How does a binder grip a helical surface where carboxylates lie beside greasy side chains? Covering a hydrocarbon is usually favorable, but covering a charge strips away water that something must replace. That was the problem posed by EspC, a virulence factor exported by type VII secretion.

Here is the target: MLEEKLDTLSQMMAQHMARPFPPGFRGLNIEDEDMVMLDADAYGWATRVLKGPLSAQYRSGLAQLTLACERVLPAIDDQYAAQYYEHVHDMVVLAAEIESLREK

And here is the starting nanobody: QVQLVESGGGLVQAGGSLRLSCAASGIDISLYSMAWYRQDPGKQRALVARIYRFGVTGYDDSVKGRFTISRDNAKNTVHLQMNSLKPEDTAVYYCNAYRSSPGTEYWGQGTQVTVSS

Computed backbone of the complex, before any changes:
């Protein structure tokens, strides 16, 4: 269960790295989120989760990223950008699931 | 095999309403983001509405307030309620299913919507 989720997260990170950043999104803010920083933060947190358990004080960061993704996605009209950030959201959700399992 | 089958299109007068349905088989739509796209002659398909698997929706600006996308995971169906229709809404409408990992995408055959003045 946990091992399978870690493998899936690793695969999703590789898929994410292979996708070019959406054209026109550099410098763009949506719903008070800098779209470059949202991407970078999600990638960074997912990387930390792949390396090992987060301490309890850092787990709220994943929850905040999940909410941020859910705020911005309705405002993205471009198909490529929507798919790009849907993948970002899915990585953060999976990372949070992994951390939830580790709490036990 | 995977199939997405659209229905509910047709001819309607401006100001009228239609409800499009998309019945899925061969996949469990609870694992997918579902969308409706439109295609005008000679153009690429354009997003009309999307509903993510976590329930959040997104709409093209031209249809906000007039169209509502919804999903029924138990019946494996997606709907587009189209109100206050305009002649500009005339197009072929396609159901789309997308899953970000591994990046799987399916399309329906399309249903014609024609809005007369």
């Amino acid at each position: 269960m946990l091992e399978e989720k870690l493998d899936t997260l690793s695969q999703m990170m590789a898929q994410h790295m292979a996708r070019p950043f959406p054209p026109g999104f550099r410098g763009l803010n949506i719903e008070d989120e800098d779209m470059v920083m949202l991407d970078a933060d999600a990638y960074g947190w997912a990387t930390r989760v792949l390396k090992g358990p987060l301490s309890a004080q850092y787990r709220s960061g994943l929850a905040q990223l999940t909410l941020a993704c859910e705020r911005v996605l309705p405002a993205i009209d471009d198909q490529y950008a929507a798919q790009y950030y849907e993948h970002v959201h899915d990585m953060v959700v999976l990372a949070a699931e992994i951390e939830s399992l580790r709490e036990k | 095999q995977v199939q997405l089958v659209e229905s509910g299109g047709g001819l309607v007068q401006a100001g009228g309403s239609l409800r499009l349905s998309c019945a899925a088989s061969g996949i469990d739509i609870s694992l997918y983001s579902m969308a409706w796209y439109r295609q005008d002659p000679g153009k690429q398909r354009a997003l009309v509405a999307r509903i993510y698997r976590f329930g959040v929706t997104g709409y093209d600006d031209s249809v906000k307030g007039r169209f509502t996308i919804s999903r029924d995971n138990a019946k494996n169906t997606v709907h587009l309620q189209m109100n206050s229709l305009k002649p500009e809404d005339t197009a072929v409408y396609y159901c789309n299913a997308y899953r970000s990992s591994p990046g799987t995408e399916y399309w329906g055959q399309g249903t014609q919507v024609t809005v007369s003045s």

Numbering runs sequentially along each chain, without an antibody scheme, and substitutions always belong to the binder. Every structure and every effect on the interface was computed rather than measured.

## Round 1

We began with Y52F+S101Q. In CDR2, Tyr52 lay against the target's Leu73 and Glu86; in CDR3, Ser101 touched its Met12 and hydrogen-bonded to Gln15. Incorporating the pair reduced predicted affinity. No reliable pose emerged, so the missing tyrosine hydroxyl and the longer glutamine both remained suspects.

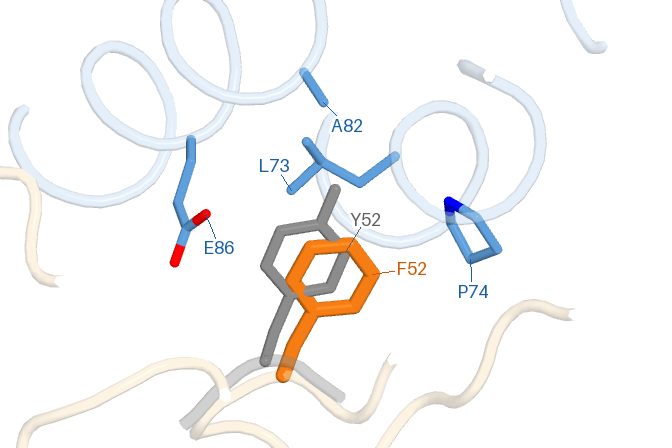
Y52F near the target's Leu73 and Glu86, with the old side chain gray, the new one orange and target residues blue. Here and below, any dashes link polar atoms that lie close in one sampled model; some don't hold up in repeat predictions, and the text doesn't count them.

## Round 2

Next came S33D+F54L+S100M+E105R. Ser33, in CDR1, hydrogen-bonded to the target's Glu86, and Ser100 to its His87 and Asp90. Phe54 covered target Glu70, Leu73 and His89, while Glu105 grazed Gln79 and Gln83. Were these adopted, the model said, the target would be held far more weakly. The pose was uncertain, but exchanging both serine hydroxyls plausibly cost hydrogen bonds.

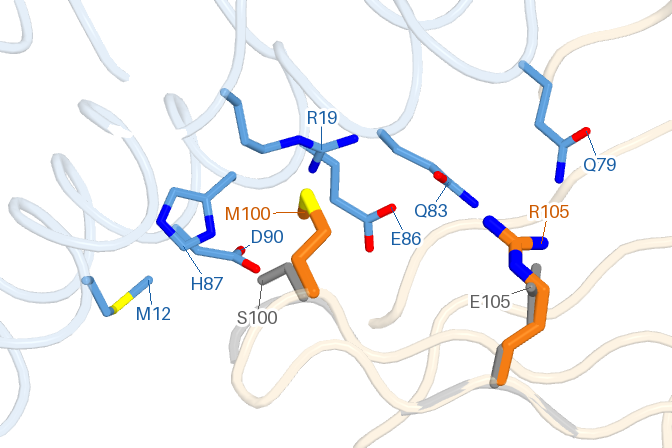
S100M and E105R overlaid on the earlier pose, near target Gln83, His87 and Asp90.

## Round 3

V56A+S101R altered Val56, which rested on the target's Pro74, and Ser101, beside its Met12 and Gln15. With these, the modelled complex seemed more loosely bound. Without a trustworthy pose, neither substitution could be singled out.

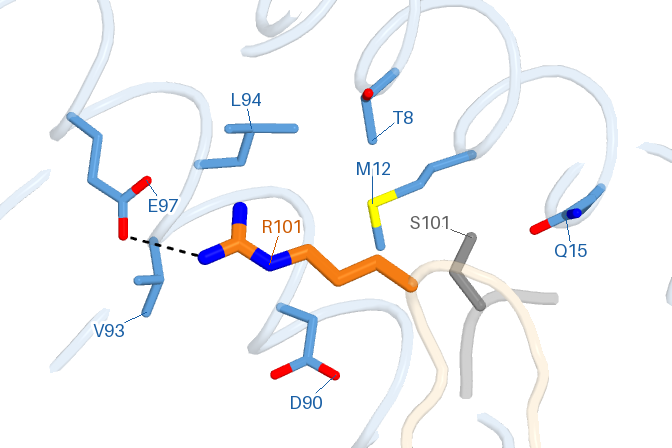
S101R near target Met12, Gln15 and Glu97.

## Round 4

T57W+Y98Q replaced Thr57, which brushed the target's Pro74, and Tyr98, which leaned on its Gln83 and Glu86. Predicted affinity diminished sharply versus the running best. The placement was unresolved; losing a broad aromatic face may have hurt, as may the tryptophan's bulk.

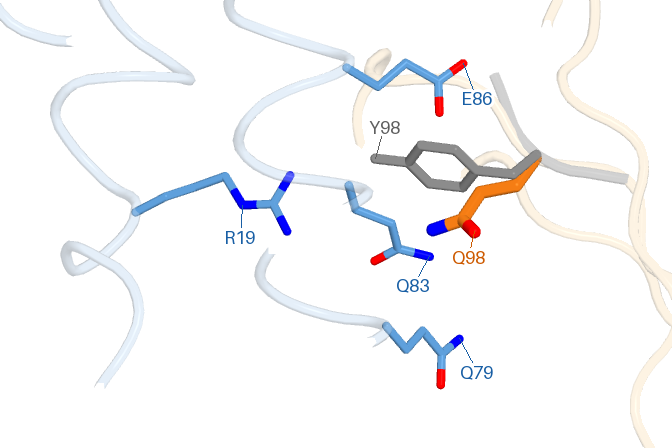
Y98Q overlaid on the earlier pose, near target Gln83 and Glu86.

## Round 5

Y52W+G58H enlarged Tyr52, against the target's Leu73 and Glu86, and Gly58, at the edge of its Pro74. Think of this as a predicted downgrade to binding. No convincing pose resulted. Perhaps the tyrosine's niche suited neither alternative ring, though neither was tried alone.

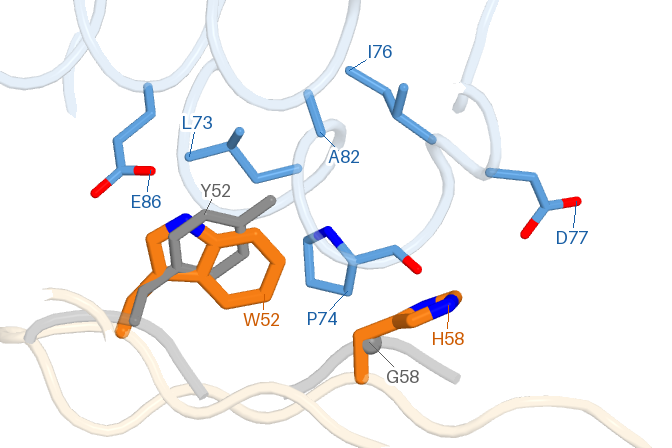
Y52W and G58H near target Leu73, Pro74, Asp77 and Glu86.

## Round 6

R50S+T57P changed two marginal contacts, Arg50 by the target's Gln79 and Ala82, and Thr57 by its Pro74. Following this, the complex was predicted to be much less stable, with no dependable pose. Such light contacts hardly explained that, although proline could have distorted CDR2.

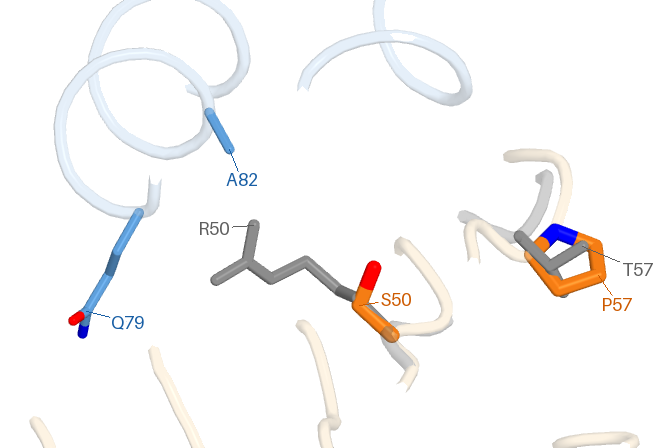
R50S and T57P overlaid on the earlier pose, with target Gln79 and Ala82.

## Round 7

S33D+R50Y revisited Ser33, bonded to the target's Glu86, and Arg50, skimming its Gln79 and Ala82. Incorporating both greatly reduced predicted affinity. The geometry was doubtful, but aspartate would offer a carboxylate like charge where serine had donated a hydrogen bond.

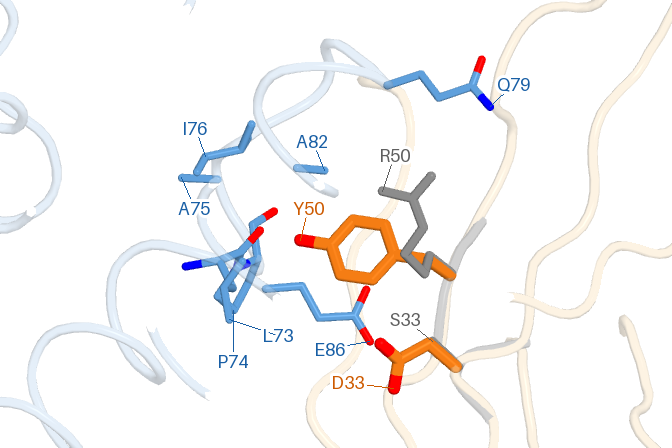
R50Y and S33D overlaid on the earlier pose, near target Gln79, Ala82 and Glu86.

## Round 8

Then came S33L+Y98R+S100Y+P102F. Ser33 and Tyr98 met the target's Glu86, Tyr98 also its Gln83, and Ser100 its His87 and Asp90; Pro102 just reached Gln15. With all four adopted, the target was expected to be held far more weakly. No pose was credible, possibly because large side chains crowded the places where serines had bonded.

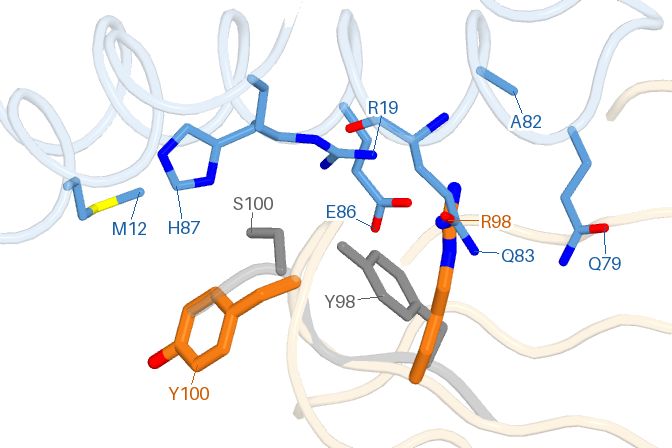
S100Y and Y98R overlaid on the earlier pose, near target Gln83, Glu86 and His87.

## Round 9

S33R+E105F replaced Ser33, partner to the target's Glu86, and Glu105, on the fringe of its Gln79 and Gln83. The modelled complex seemed far more loosely bound, and its arrangement was unclear. Arginine complements glutamate in charge, but may have been too long here.

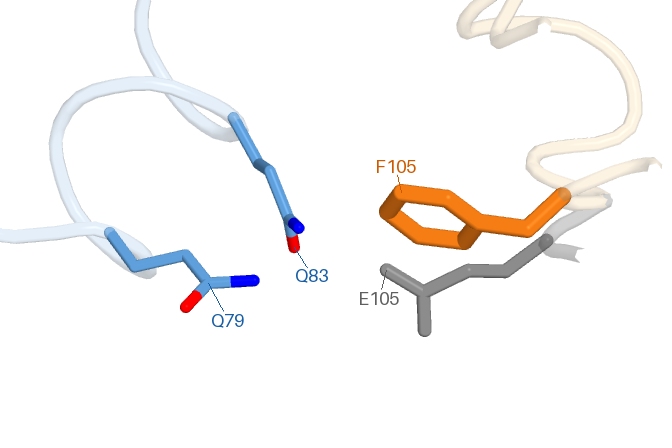
E105F near target Gln79 and Gln83.

## Round 10

S33N+E105T changed the same pair, facing target Glu86 and the two glutamines respectively. Predicted affinity fell far below the running best, without a settled pose. Asparagine can donate hydrogen bonds, so shape may have mattered, though losing Glu105 could also have contributed.

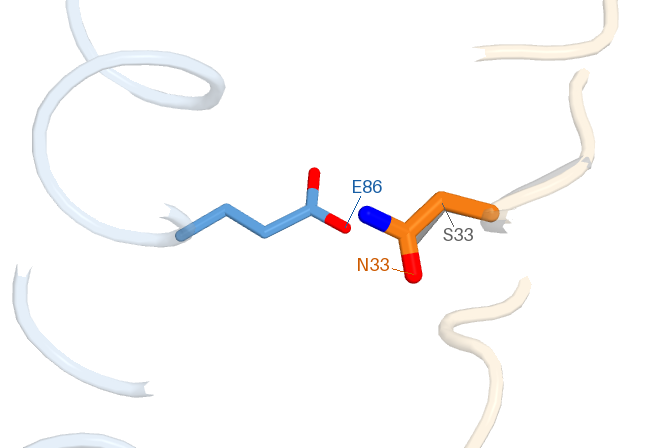
S33N overlaid on the earlier pose, beside target Glu86.

## Round 11

T57I+G58K changed two CDR2 residues that only skirted the target's Pro74. Think of this as a predicted upgrade to binding; it became the running best. Ile57 stayed peripheral, but Lys58 lay along Pro74, hydrogen-bonded to its backbone and formed a salt bridge with target Asp77. Lysine's long, charged reach was the likelier contributor, though it was not isolated.

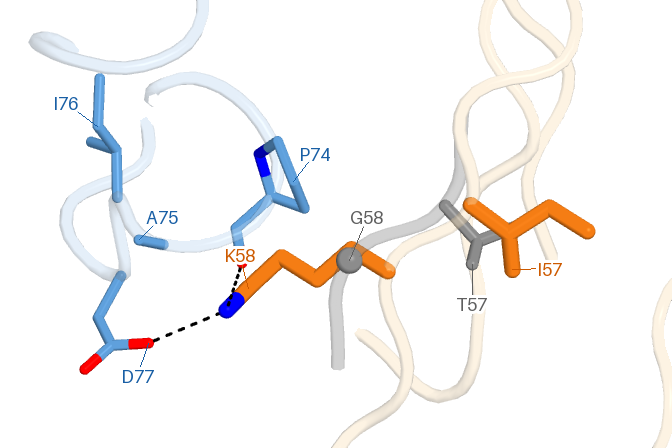
G58K and T57I near target Pro74 and Asp77.

## Round 12

In S33T+R53K+V56G+S101P, the old residues contacted the target's Glu86, Asp90, Pro74, and Met12 with Gln15, respectively; Arg53's contact was a salt bridge. Following these substitutions, the complex was predicted to be more stable, and we carried them forward.

Thr33 and Lys53 preserved the hydrogen bond and salt bridge. Gly56 scarcely reached Pro74, and Pro101 kept Met12 but lost Gln15. Tyr52 gained a hydrogen bond to the target's Leu73 backbone, while Lys58 traded its backbone bond for packing on Asp77. The interface may have settled differently, with no single cause identifiable.

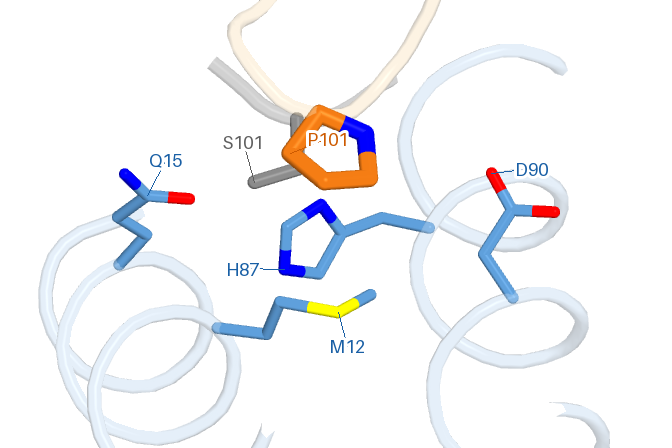
S101P near target Met12, Gln15 and Asp90.

## Round 13

T33S+K53R+I57T+K58S altered Thr33 and Lys53, paired with the target's Glu86 and Asp90, Ile57 near its Pro74, and Lys58 on Pro74 and Asp77. Incorporating these sharply reduced predicted affinity. Ser33 and Arg53 kept their partners, but Ser58 touched only Pro74, and Phe54 lost target His89. The missing Asp77 salt bridge was a likely factor.

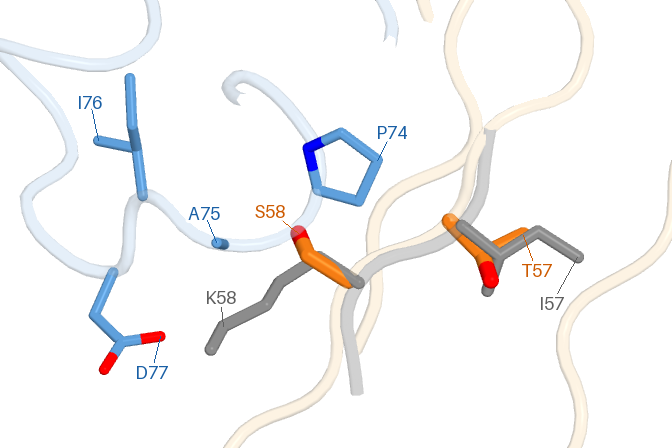
K58S and I57T near target Pro74 and Asp77.

## Round 14

P101R+P102T replaced Pro101, on the target's Met12, and Pro102, which had no lasting contact. With these adopted, the target was predicted to be held more tightly, giving a new running best. Thr102 stayed clear, while Arg101 stretched across target Met12, Asp90 and Leu94 to form a salt bridge with Glu97. Ser100 gained a hydrogen bond to Asp90, though Tyr52 lost its backbone bond. Arginine's reach may have helped, but round 3 suggested that context mattered.

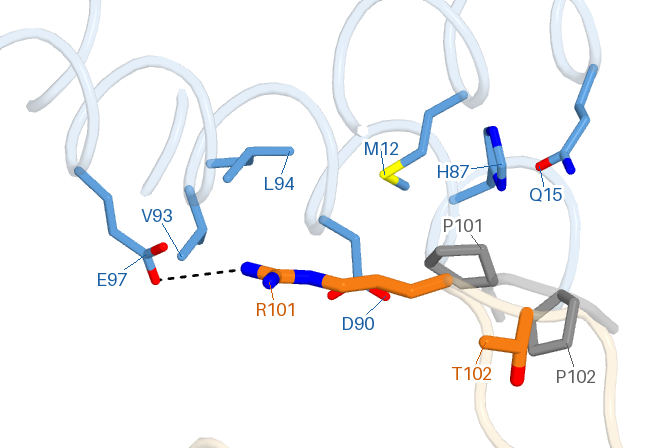
P101R and P102T near target Met12, Asp90, Leu94 and Glu97.

## Round 15

R99Y+R101P changed Arg99, which lacked a steady partner, and Arg101, with its bridge to the target's Glu97. The modelled complex seemed more tightly bound, and became the running best. Tyr99 made no steady contact either, and Pro101 rested only on target Asp90. The contacts did not explain the gain; CDR3 may have been better shaped.

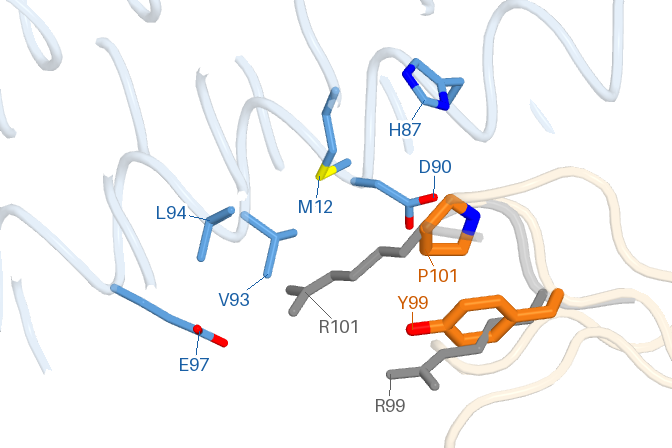
R101P and R99Y near target Met12, Asp90 and Glu97.

## Round 16

I57L+P101L exchanged Ile57, grazing the target's Pro74, and Pro101, on its Asp90. Predicted affinity diminished versus the running best. Leu57 remained marginal, and Leu101 added target Met12, so the contacts offered no clear reason.

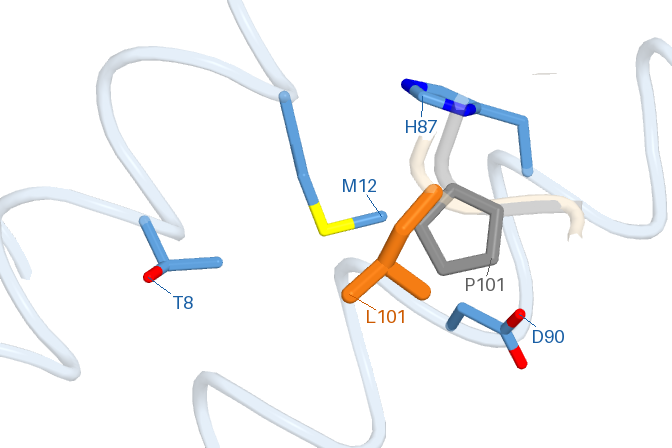
P101L near target Met12 and Asp90.

## Round 17

T33L+R50G+Y52K+S100V replaced three hydrogen bonders: Thr33 to the target's Glu86, Tyr52 to its Leu73 backbone, and Ser100 to His87 and Asp90. Arg50 lightly touched target Gln79 and Ala82. Think of this as a large predicted downgrade. No firm pose appeared, plausibly because three hydroxyls vanished together.

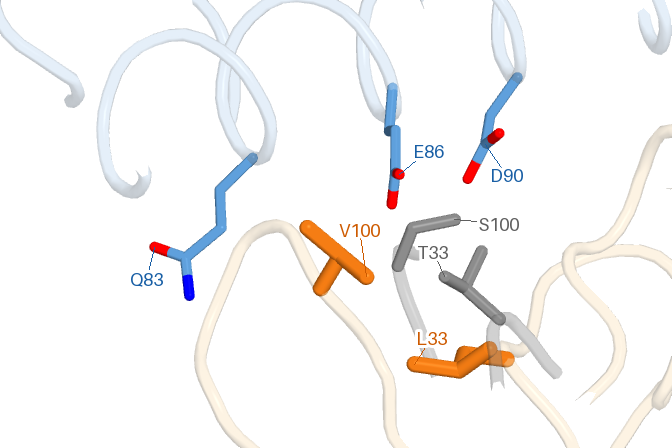
S100V and T33L near target Glu86 and Asp90.

## Round 18

G56A+P101E changed Gly56, at the margin of the target's Pro74, and Pro101, on its Asp90. Following these, the complex was predicted to be less stable. Ala56 packed against Pro74 and Glu101 against target Met12, but the new carboxylate sat near Asp90, and repulsion probably outweighed the added contacts.

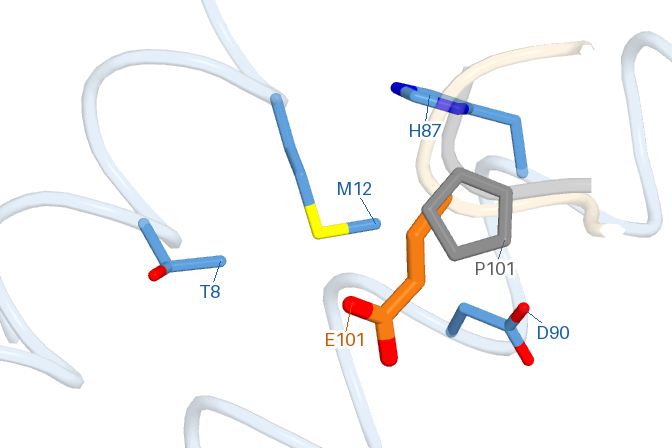
P101E near target Met12 and Asp90.

## What the target wants

The best design came from round 15, carrying S33T+R53K+V56G+T57I+G58K+R99Y+S101P+P102T. It was predicted to bind far better than the start, with a confidently modelled interface.

Its sequence was: QVQLVESGGGLVQAGGSLRLSCAASGIDISLYTMAWYRQDPGKQRALVARIYKFGGIKYDDSVKGRFTISRDNAKNTVHLQMNSLKPEDTAVYYCNAYYSPTGTEYWGQGTQVTVSS

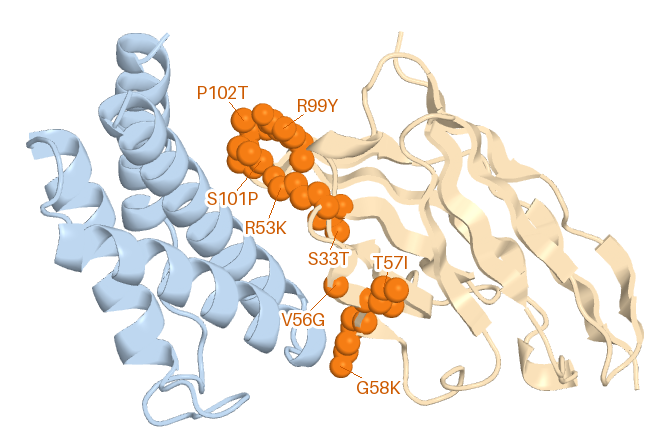
The final complex, with the target pale blue, the binder pale orange and side chains that differ from the start as orange spheres.

The predictions favored a tailored partner for each target carboxylate: a small hydroxyl at binder position 33 for Glu86, a cation at 53 and serine at 100 for Asp90, and lysine at 58 for Asp77. They kept the aromatics, with Tyr52 and Phe54 around target Leu73, Tyr98 on Gln83, and framework Tyr37 hydrogen-bonded to Gln79. Position 101 accepted proline or, in one setting, arginine.

They disfavored designs with larger side chains in place of the hydroxyls at 33 and 100, acids facing the target's acids, or replacements for Arg50 or Tyr52. Since substitutions always came in groups, these are tendencies, and extra contacts alone did not ensure better predicted binding.